# Side-chain replacements in a minibinder for a PilZ domain-containing protein

The target, a PilZ domain-containing protein from Planctomycetota: MPLEPERRDFVRVAADIAVRYRFRSVSRKDSDATDKVMTGATTNLSGGGLLLRGPIPEIGIVTQLVTGKATLEVELTLPNDPRPIPAKARCTWVETVEEETLRCHLGLRFTEITPEDKERIFRYVIRVQMPV

The starting binder, 85 residues long: SEEEEREELERAIKRLKEEVLELMEEALESGDKKVFFKAARLWMRLPAALESSSSDELEEVLEEAYEEFAELEREARRRRRRRRQ

Predicted structure:
């Protein structure tokens, strides 16, 4: 059994990576909530997912996330490469940071990401683990 | 049998998930963000336990989840200020 990709999916690094994201709802409305591109940052990152810190458009989106009726489209920008890494993710964990402003931590697991972009994340994670 | 016990635990978890979702919807309608987010976290824990736990571990998770759910229902009743709106 190969060691490289599967083992590295468990390695998490503290990382403050810029993220642009939007929520996608199964009920597809041209509503501002699902088309709005938001910005936030990671708290940590791995080959399999990330912990996103940022706003949500409304509290009701949380119900859609937990029931699987909404997912996220994300674009990560690693510090050393301006090409964004697009991915789709599902939310596996949610916690509020500030209730008045609806800022949350969202645990995200990648559901669609190209092998090439996943490798870019793996290389970044390893570089942070071994900084020379 | 152990298989029958596992199936009973899985059904109990599915039933609890339905109750937690109902609590989430009620909390949302009443504006109770604290209960809402606690219920959402409970909801998200239950599928993970189902996929990765032995039957003994699942039974413990279910017992803890029922206790947490009961606390949330009690908290929701105390905070049901939305009836006056």
């Amino acid at each position: 059994m190969p060691l490289e990709p599967e083992r590295r999916d468990f390695v998490r690094v503290a990382a403050d990576i810029a993220v642009r994201y939007r929520f996608r709802s199964v009920s597809r409305k041209d509503s501002d909530a699902t088309d709005k591109v938001m910005t936030g940052a990671t708290t940590n990152l791995s080959g399999g997912g990330l912990l996103l810190r940022g706003p949500i458009p409304e509290i009701g989106i949380v119900t859609q996330l937990v029931t699987g009726k909404a997912t996220l489209e994300v674009e990560l920008t690693l510090p050393n490469d301006p090409r964004p890494i697009p991915a789709k993710a599902r939310c596996t964990w949610v916690e509020t940071v500030e209730e008045e402003t609806l800022r949350c931590h969202l645990g995200l697991r990648f559901t669609e990401i190209t092998p090439e972009d996943k490798e870019r994340i793996f290389r970044y994670v390893i570089r942070v683990q071994m900084p020379v | 049998s152990e298989e029958e016990e596992r199936e009973e635990l899985e059904r109990a978890i599915k039933r609890l998930k339905e109750e937690v979702l109902e609590l989430m919807e009620e909390a949302l309608e009443s504006g109770d963000k604290k209960v809402f987010f606690k219920a959402a976290r409970l909801w998200m824990r239950l599928p993970a336990a189902l996929e990765s736990s032995s039957s003994d571990e699942l039974e413990e998770v279910l017992e803890e989840a029922y206790e947490e759910f009961a606390e949330l229902e009690r908290e929701a009743r105390r905070r049901r200020r939305r009836r006056r709106q």

The site on the target combines a helical part, including I59, V62, T63, V66 and T67, with strand residues R90 to T96, C104 and R109, and the nearby helical residue E99. The binder approaches it with its first two helices. All structures and outcomes here come from computation rather than measurement, and real binding may differ.

## 1. Position 21

The first mutant changes L to E at position 21, in binder helix 1, where leucine rests against target T67. Its predicted interface is worse than that of the running best, here the starting design. No reliable bound arrangement emerges. Glutamate probably pays a price for shedding water beside a threonine that cannot balance its charge.

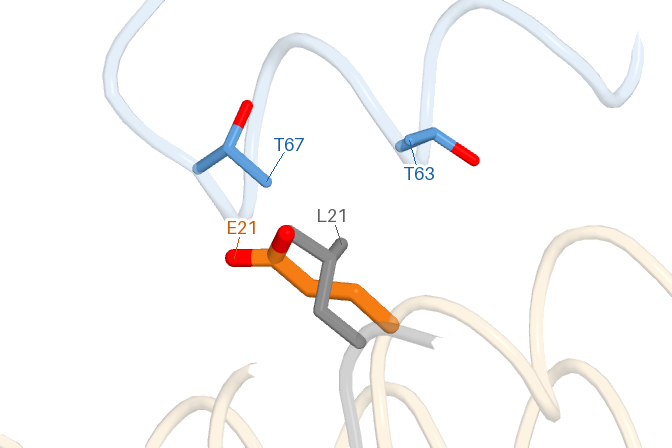
L to E at position 21 near target T63 and T67, with the old side chain gray, the new one orange and target residues blue. Only one of the repeated predictions is pictured each time, with dashes for its possible hydrogen bonds; the text follows the consensus of the predictions, so the two can differ.

## 2. Positions 24, 37 and 40

This mutant combines M to R at position 24, F to L at position 37 and A to V at position 40. M24, in helix 1, lies on target T63 and V66. In helix 2, F37 covers target I59, V62, V94, T96 and C104, while A40 grazes V62, V66 and V94.

The mutant is expected to lose affinity, and its placement is uncertain. A charge against nonpolar surface, the loss of a ring or crowding could each be responsible.

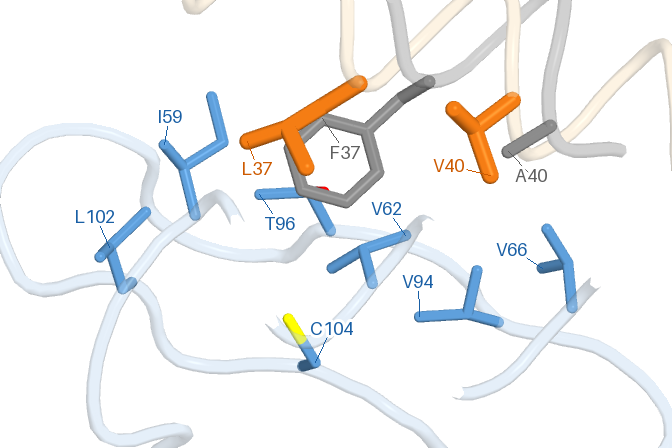
F to L at position 37 and A to V at position 40, with target I59, V62, V66, V94, T96, L102 and C104.

## 3. Positions 36, 37 and 41

Helix 2 receives F to K at position 36, F to W at position 37 and R to D at position 41. Both phenylalanines contact target I59 and V62, with F37 also reaching the strands, and R41 brushes target W93, V94 and E95.

Were the binder to take on all three, the predicted result would be a loss of binding. No dependable pose is found. Lysine seems ill suited to a hydrophobic patch, but its effect cannot be separated from the others.

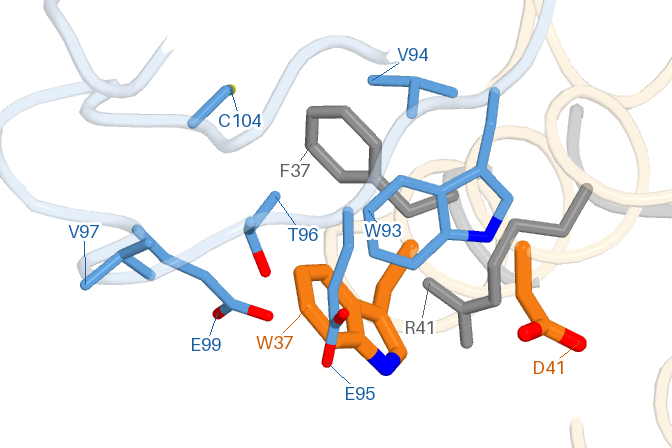
F to W at position 37 and R to D at position 41, overlaid on the earlier design's pose, with target W93 to V97, E99 and C104.

## 4. Position 24

Here the replacement is M to W at position 24, where methionine meets target T63 and V66. Engagement with the target is predicted to be impaired, and the complex cannot be placed with confidence. Methionine bends to fit a surface, and a broad, rigid indole may be unable to follow it.

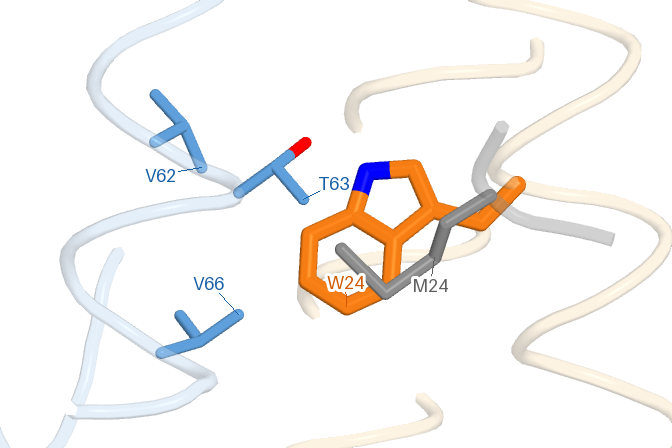
M to W at position 24, with target V62, T63 and V66.

## 5. Position 73

The replacement E to R at position 73 reverses a charge in helix 3, where glutamate makes no lasting target contact. Against the running best, the computed outcome is a wash. The arginine also stays clear of the target, which probably explains the tolerance, although binder K33 now touches target L102. The replacement is not kept.

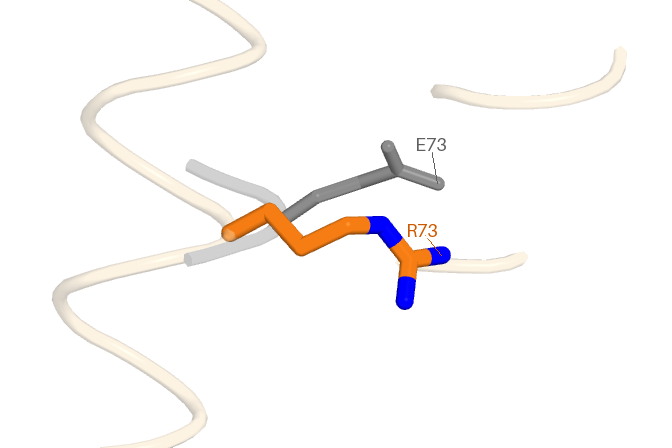
E to R at position 73, with no target residue near enough to draw.

## 6. Position 37

This mutant carries F to Q at position 37, whose ring bridges target I59 and V62 on the helical side and V94, T96 and C104 on the strands. The modelled interface is worse than that of the running best, with no trustworthy pose. A polar amide is probably a poor substitute for a ring on this largely hydrophobic surface.

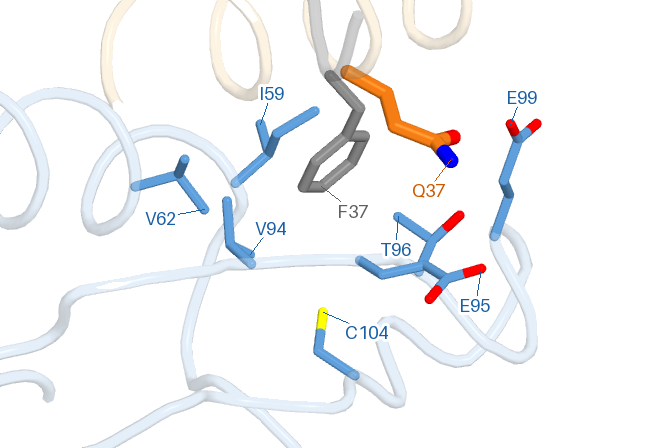
F to Q at position 37, overlaid on the earlier design's pose, with target I59, V62, V94, E95, T96, E99 and C104.

## 7. Position 41

The replacement is R to V at position 41, where arginine lightly touches target W93, V94 and E95. The mutant is predicted to lose affinity, and its binding arrangement is unresolved. Valine lacks arginine's reach and its positive charge near E95, and is less comfortable in a helix, so several explanations are possible.

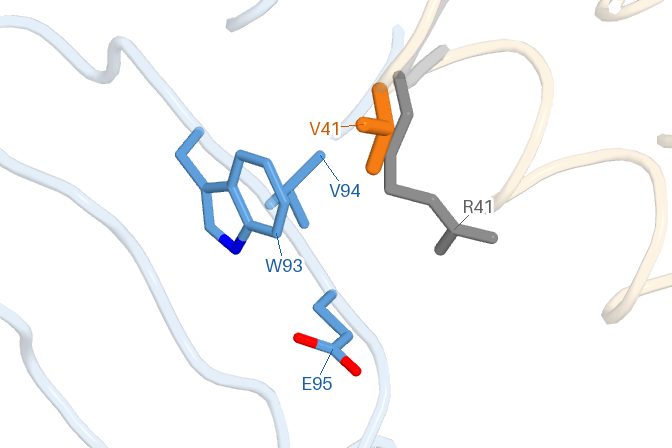
R to V at position 41, with target W93, V94 and E95.

## 8. Positions 33, 44 and 52

Helix 2 takes K to V at position 33, M to L at position 44 and S to Y at position 52. K33 contacts target I59 and E99 and hydrogen-bonds to the E99 backbone. M44 lies on target V66, C91, T92 and W93, and S52 has no steady partner.

Were the binder to adopt these replacements, the predicted result would be a large improvement in binding. This mutant becomes the running best.

V33 keeps both neighbors without the hydrogen bond, L44 keeps all but C91, and Y52 makes no persistent contact. Binder F37 trades target I59 for E95, and binder R41 gains a hydrogen bond to the target V94 backbone. Helix 2 may sit better along the strand, but no single replacement can be credited.

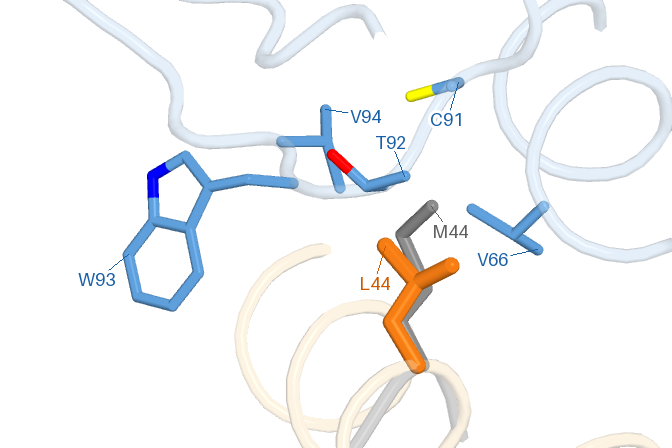
M to L at position 44, with target V66, C91, T92, W93 and V94.

## 9. Position 43

The next replacement is W to Y at position 43, in helix 2, where tryptophan leans on target V66 and T67. Engagement is predicted to be enhanced, and Y43 joins the running best. Tyrosine holds the same partners, while binder F37 regains target I59. The smaller ring may let the helix settle more closely.

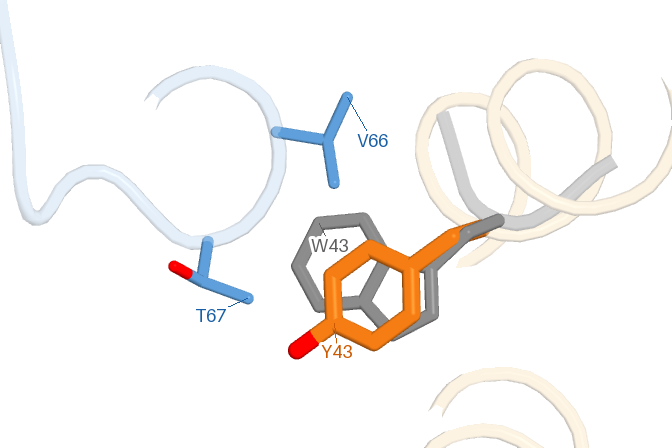
W to Y at position 43, with target V66 and T67.

## 10. Position 47

This mutant has P to T at position 47, a helix 2 residue with no regular target contact. Against the running best, the computed outcome is a gain, and T47 is carried forward.

Threonine makes no steady contact either, but binder E51 now forms a salt bridge with target R90, and binder Y52 packs against target R109. Proline lacks the backbone NH needed for helical hydrogen bonding, so removing it plausibly repositions the following turn.

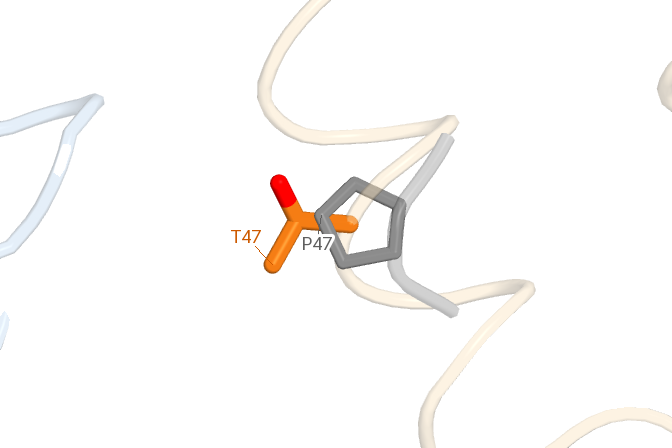
P to T at position 47, with no target residue within drawing range.

## 11. Positions 40, 51 and 52

The replacements are A to V at position 40, E to A at position 51 and Y to L at position 52. A40 skims target V62, V66 and V94, E51 pairs with target R90, and Y52 rests on target R109. The predicted interface is worse than that of the running best.

V40 packs against V62 and V94, but A51 and L52 lose their partners. Binder M24 also leaves target V66, and binder F37 leaves target E95. Crowding and the missing salt bridge are both plausible causes.

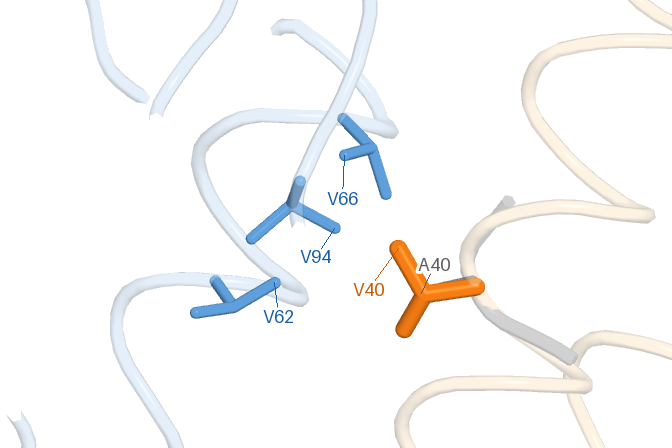
A to V at position 40, with target V62, V66 and V94.

## 12. Position 52

The sole replacement is Y to I at position 52, where the ring touches target R109. The mutant is expected to keep roughly the affinity of the running best, which retains Y52. Isoleucine has no steady partner, so the R109 contact appears dispensable. This points toward positions 40 and 51 as the source of the previous predicted loss.

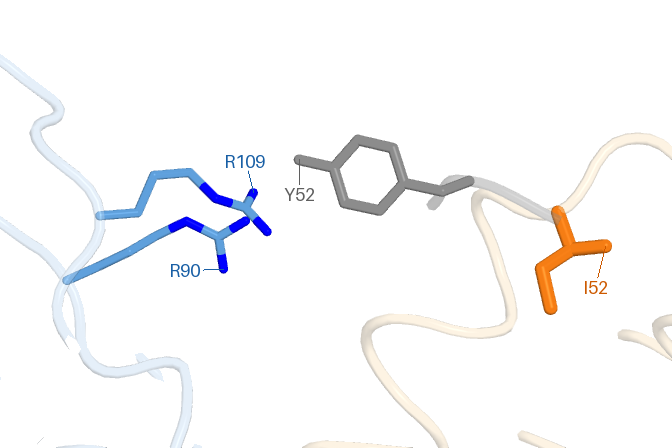
Y to I at position 52, with target R90 and R109.

## 13. Position 40

This mutant changes A to L at position 40, where a methyl group just reaches target V62, V66 and V94. Were the binder to take on leucine, the predicted result would be a large loss of binding.

L40 packs against these valines, and binder R41 gains a hydrogen bond to the target E95 backbone. However, binder M24 loses target V66, and binder F36 and F37 lose target V62. Leucine seems to act as a wedge, making its own contacts at its neighbors' expense.

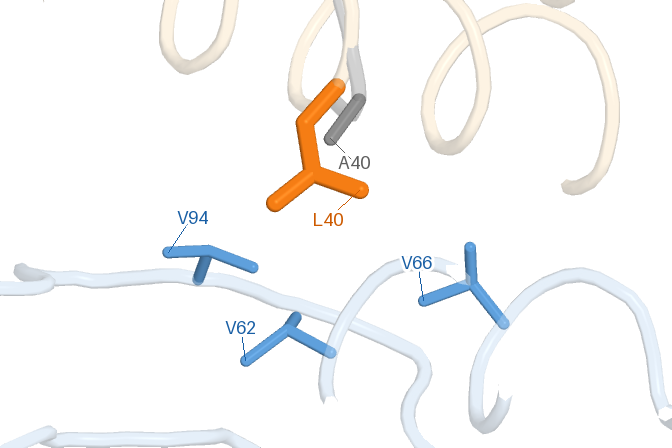
A to L at position 40, with target V62, V66 and V94.

## 14. Position 33

The replacement V to I at position 33 lengthens a side chain that meets target I59 and E99. Engagement is predicted to be about preserved, and V33 stays. Isoleucine keeps I59 but drops E99, suggesting that either branched residue serves and that touching E99 matters little.

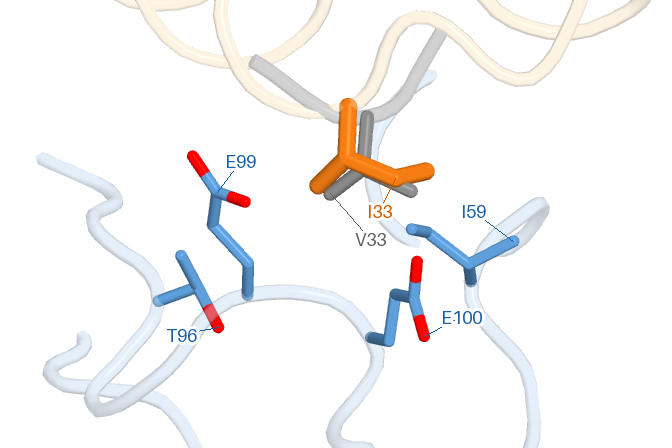
V to I at position 33, with target I59, T96, E99 and E100.

## 15. Position 28

Helix 1 receives L to Q at position 28, where leucine contacts target I59. Against the running best, the computed outcome is a wash, and L28 stays. Glutamine still packs on I59, perhaps through its methylene groups while the amide remains in water. Binder Y52 also gains a hydrogen bond to target R90, without evident benefit.

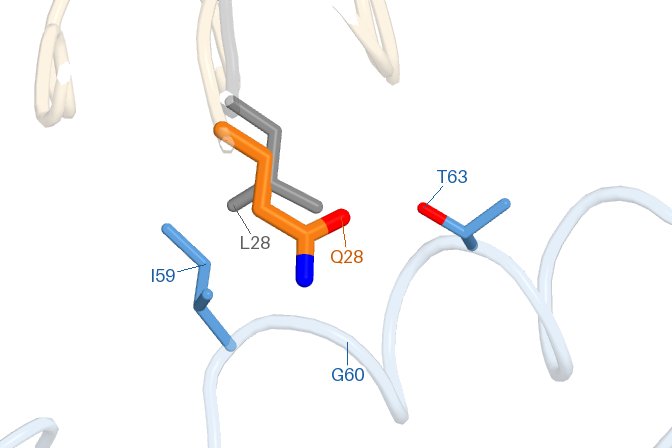
L to Q at position 28, with target I59, G60 and T63.

## 16. Positions 40, 43 and 44

This mutant combines A to M at position 40, Y to V at position 43 and L to F at position 44. A40 sits just off target V62, V66 and V94, Y43 covers target V66 and T67, and L44 meets target V66, T92 and W93.

The predicted interface is far worse than that of the running best, and no credible pose remains. Extra bulk at position 40 could suffice, as it does with leucine, but the other replacements may contribute.

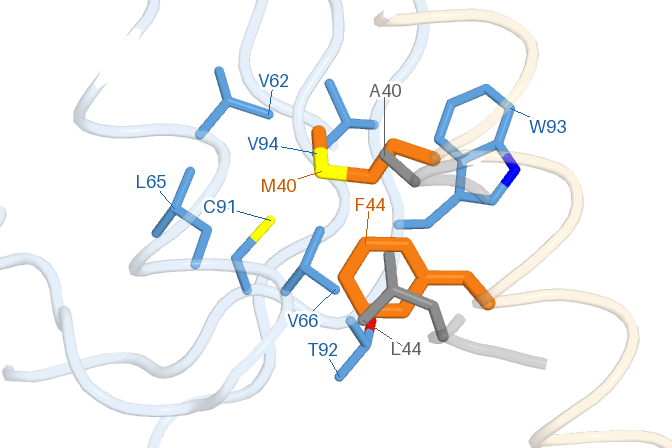
L to F at position 44 and A to M at position 40, with target V62, L65, V66 and C91 to V94.

## 17. Position 41

The replacement is R to D at position 41, where arginine now packs on target W93 and V94 and hydrogen-bonds to the V94 backbone. The mutant is predicted to lose affinity.

D41 hydrogen-bonds to W93, and binder L44 gains target V94, but arginine's packing and backbone bond are gone. Aspartate, like valine, is probably too short, and it brings negative charge near target E95.

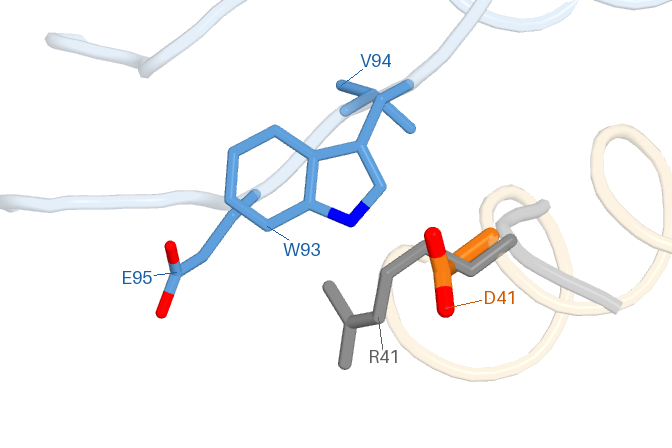
R to D at position 41, with target W93, V94 and E95.

## What the target wants

The best design is mutant 10, carrying V33, Y43, L44, T47 and Y52. Its interface is modelled with confidence, and its predicted binding is far better than the starting design's.

Its sequence: SEEEEREELERAIKRLKEEVLELMEEALESGDVKVFFKAARLYLRLTAALEYSSSDELEEVLEEAYEEFAELEREARRRRRRRRQ

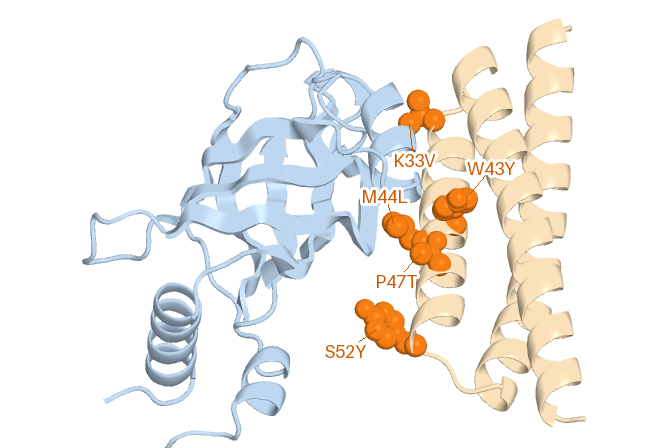
The final complex, with the target pale blue, the binder pale orange and side chains that differ from the start as orange spheres.

The predictions favor a hydrophobic face over the target's helical patch and adjoining strands. Binder F37 spans the two, beside F36, while L21 and the flexible M24 cover target T63, V66 and T67. Tyrosine is preferred to tryptophan at binder position 43, and position 41 favors a long arginine that reaches the target V94 backbone. V33 and L44 suit the interface, though their benefit is seen only in combination. Threonine in place of proline at position 47 appears to help binder E51 reach target R90.

Binder positions 28, 33, 52 and 73 tolerate the single alternatives tried. The predictions argue against a negative charge at position 21, a bulky ring at 24, a polar residue at 37 and short side chains at 41. Above all, they favor keeping position 40 small, so that its neighbors can reach the target's valines.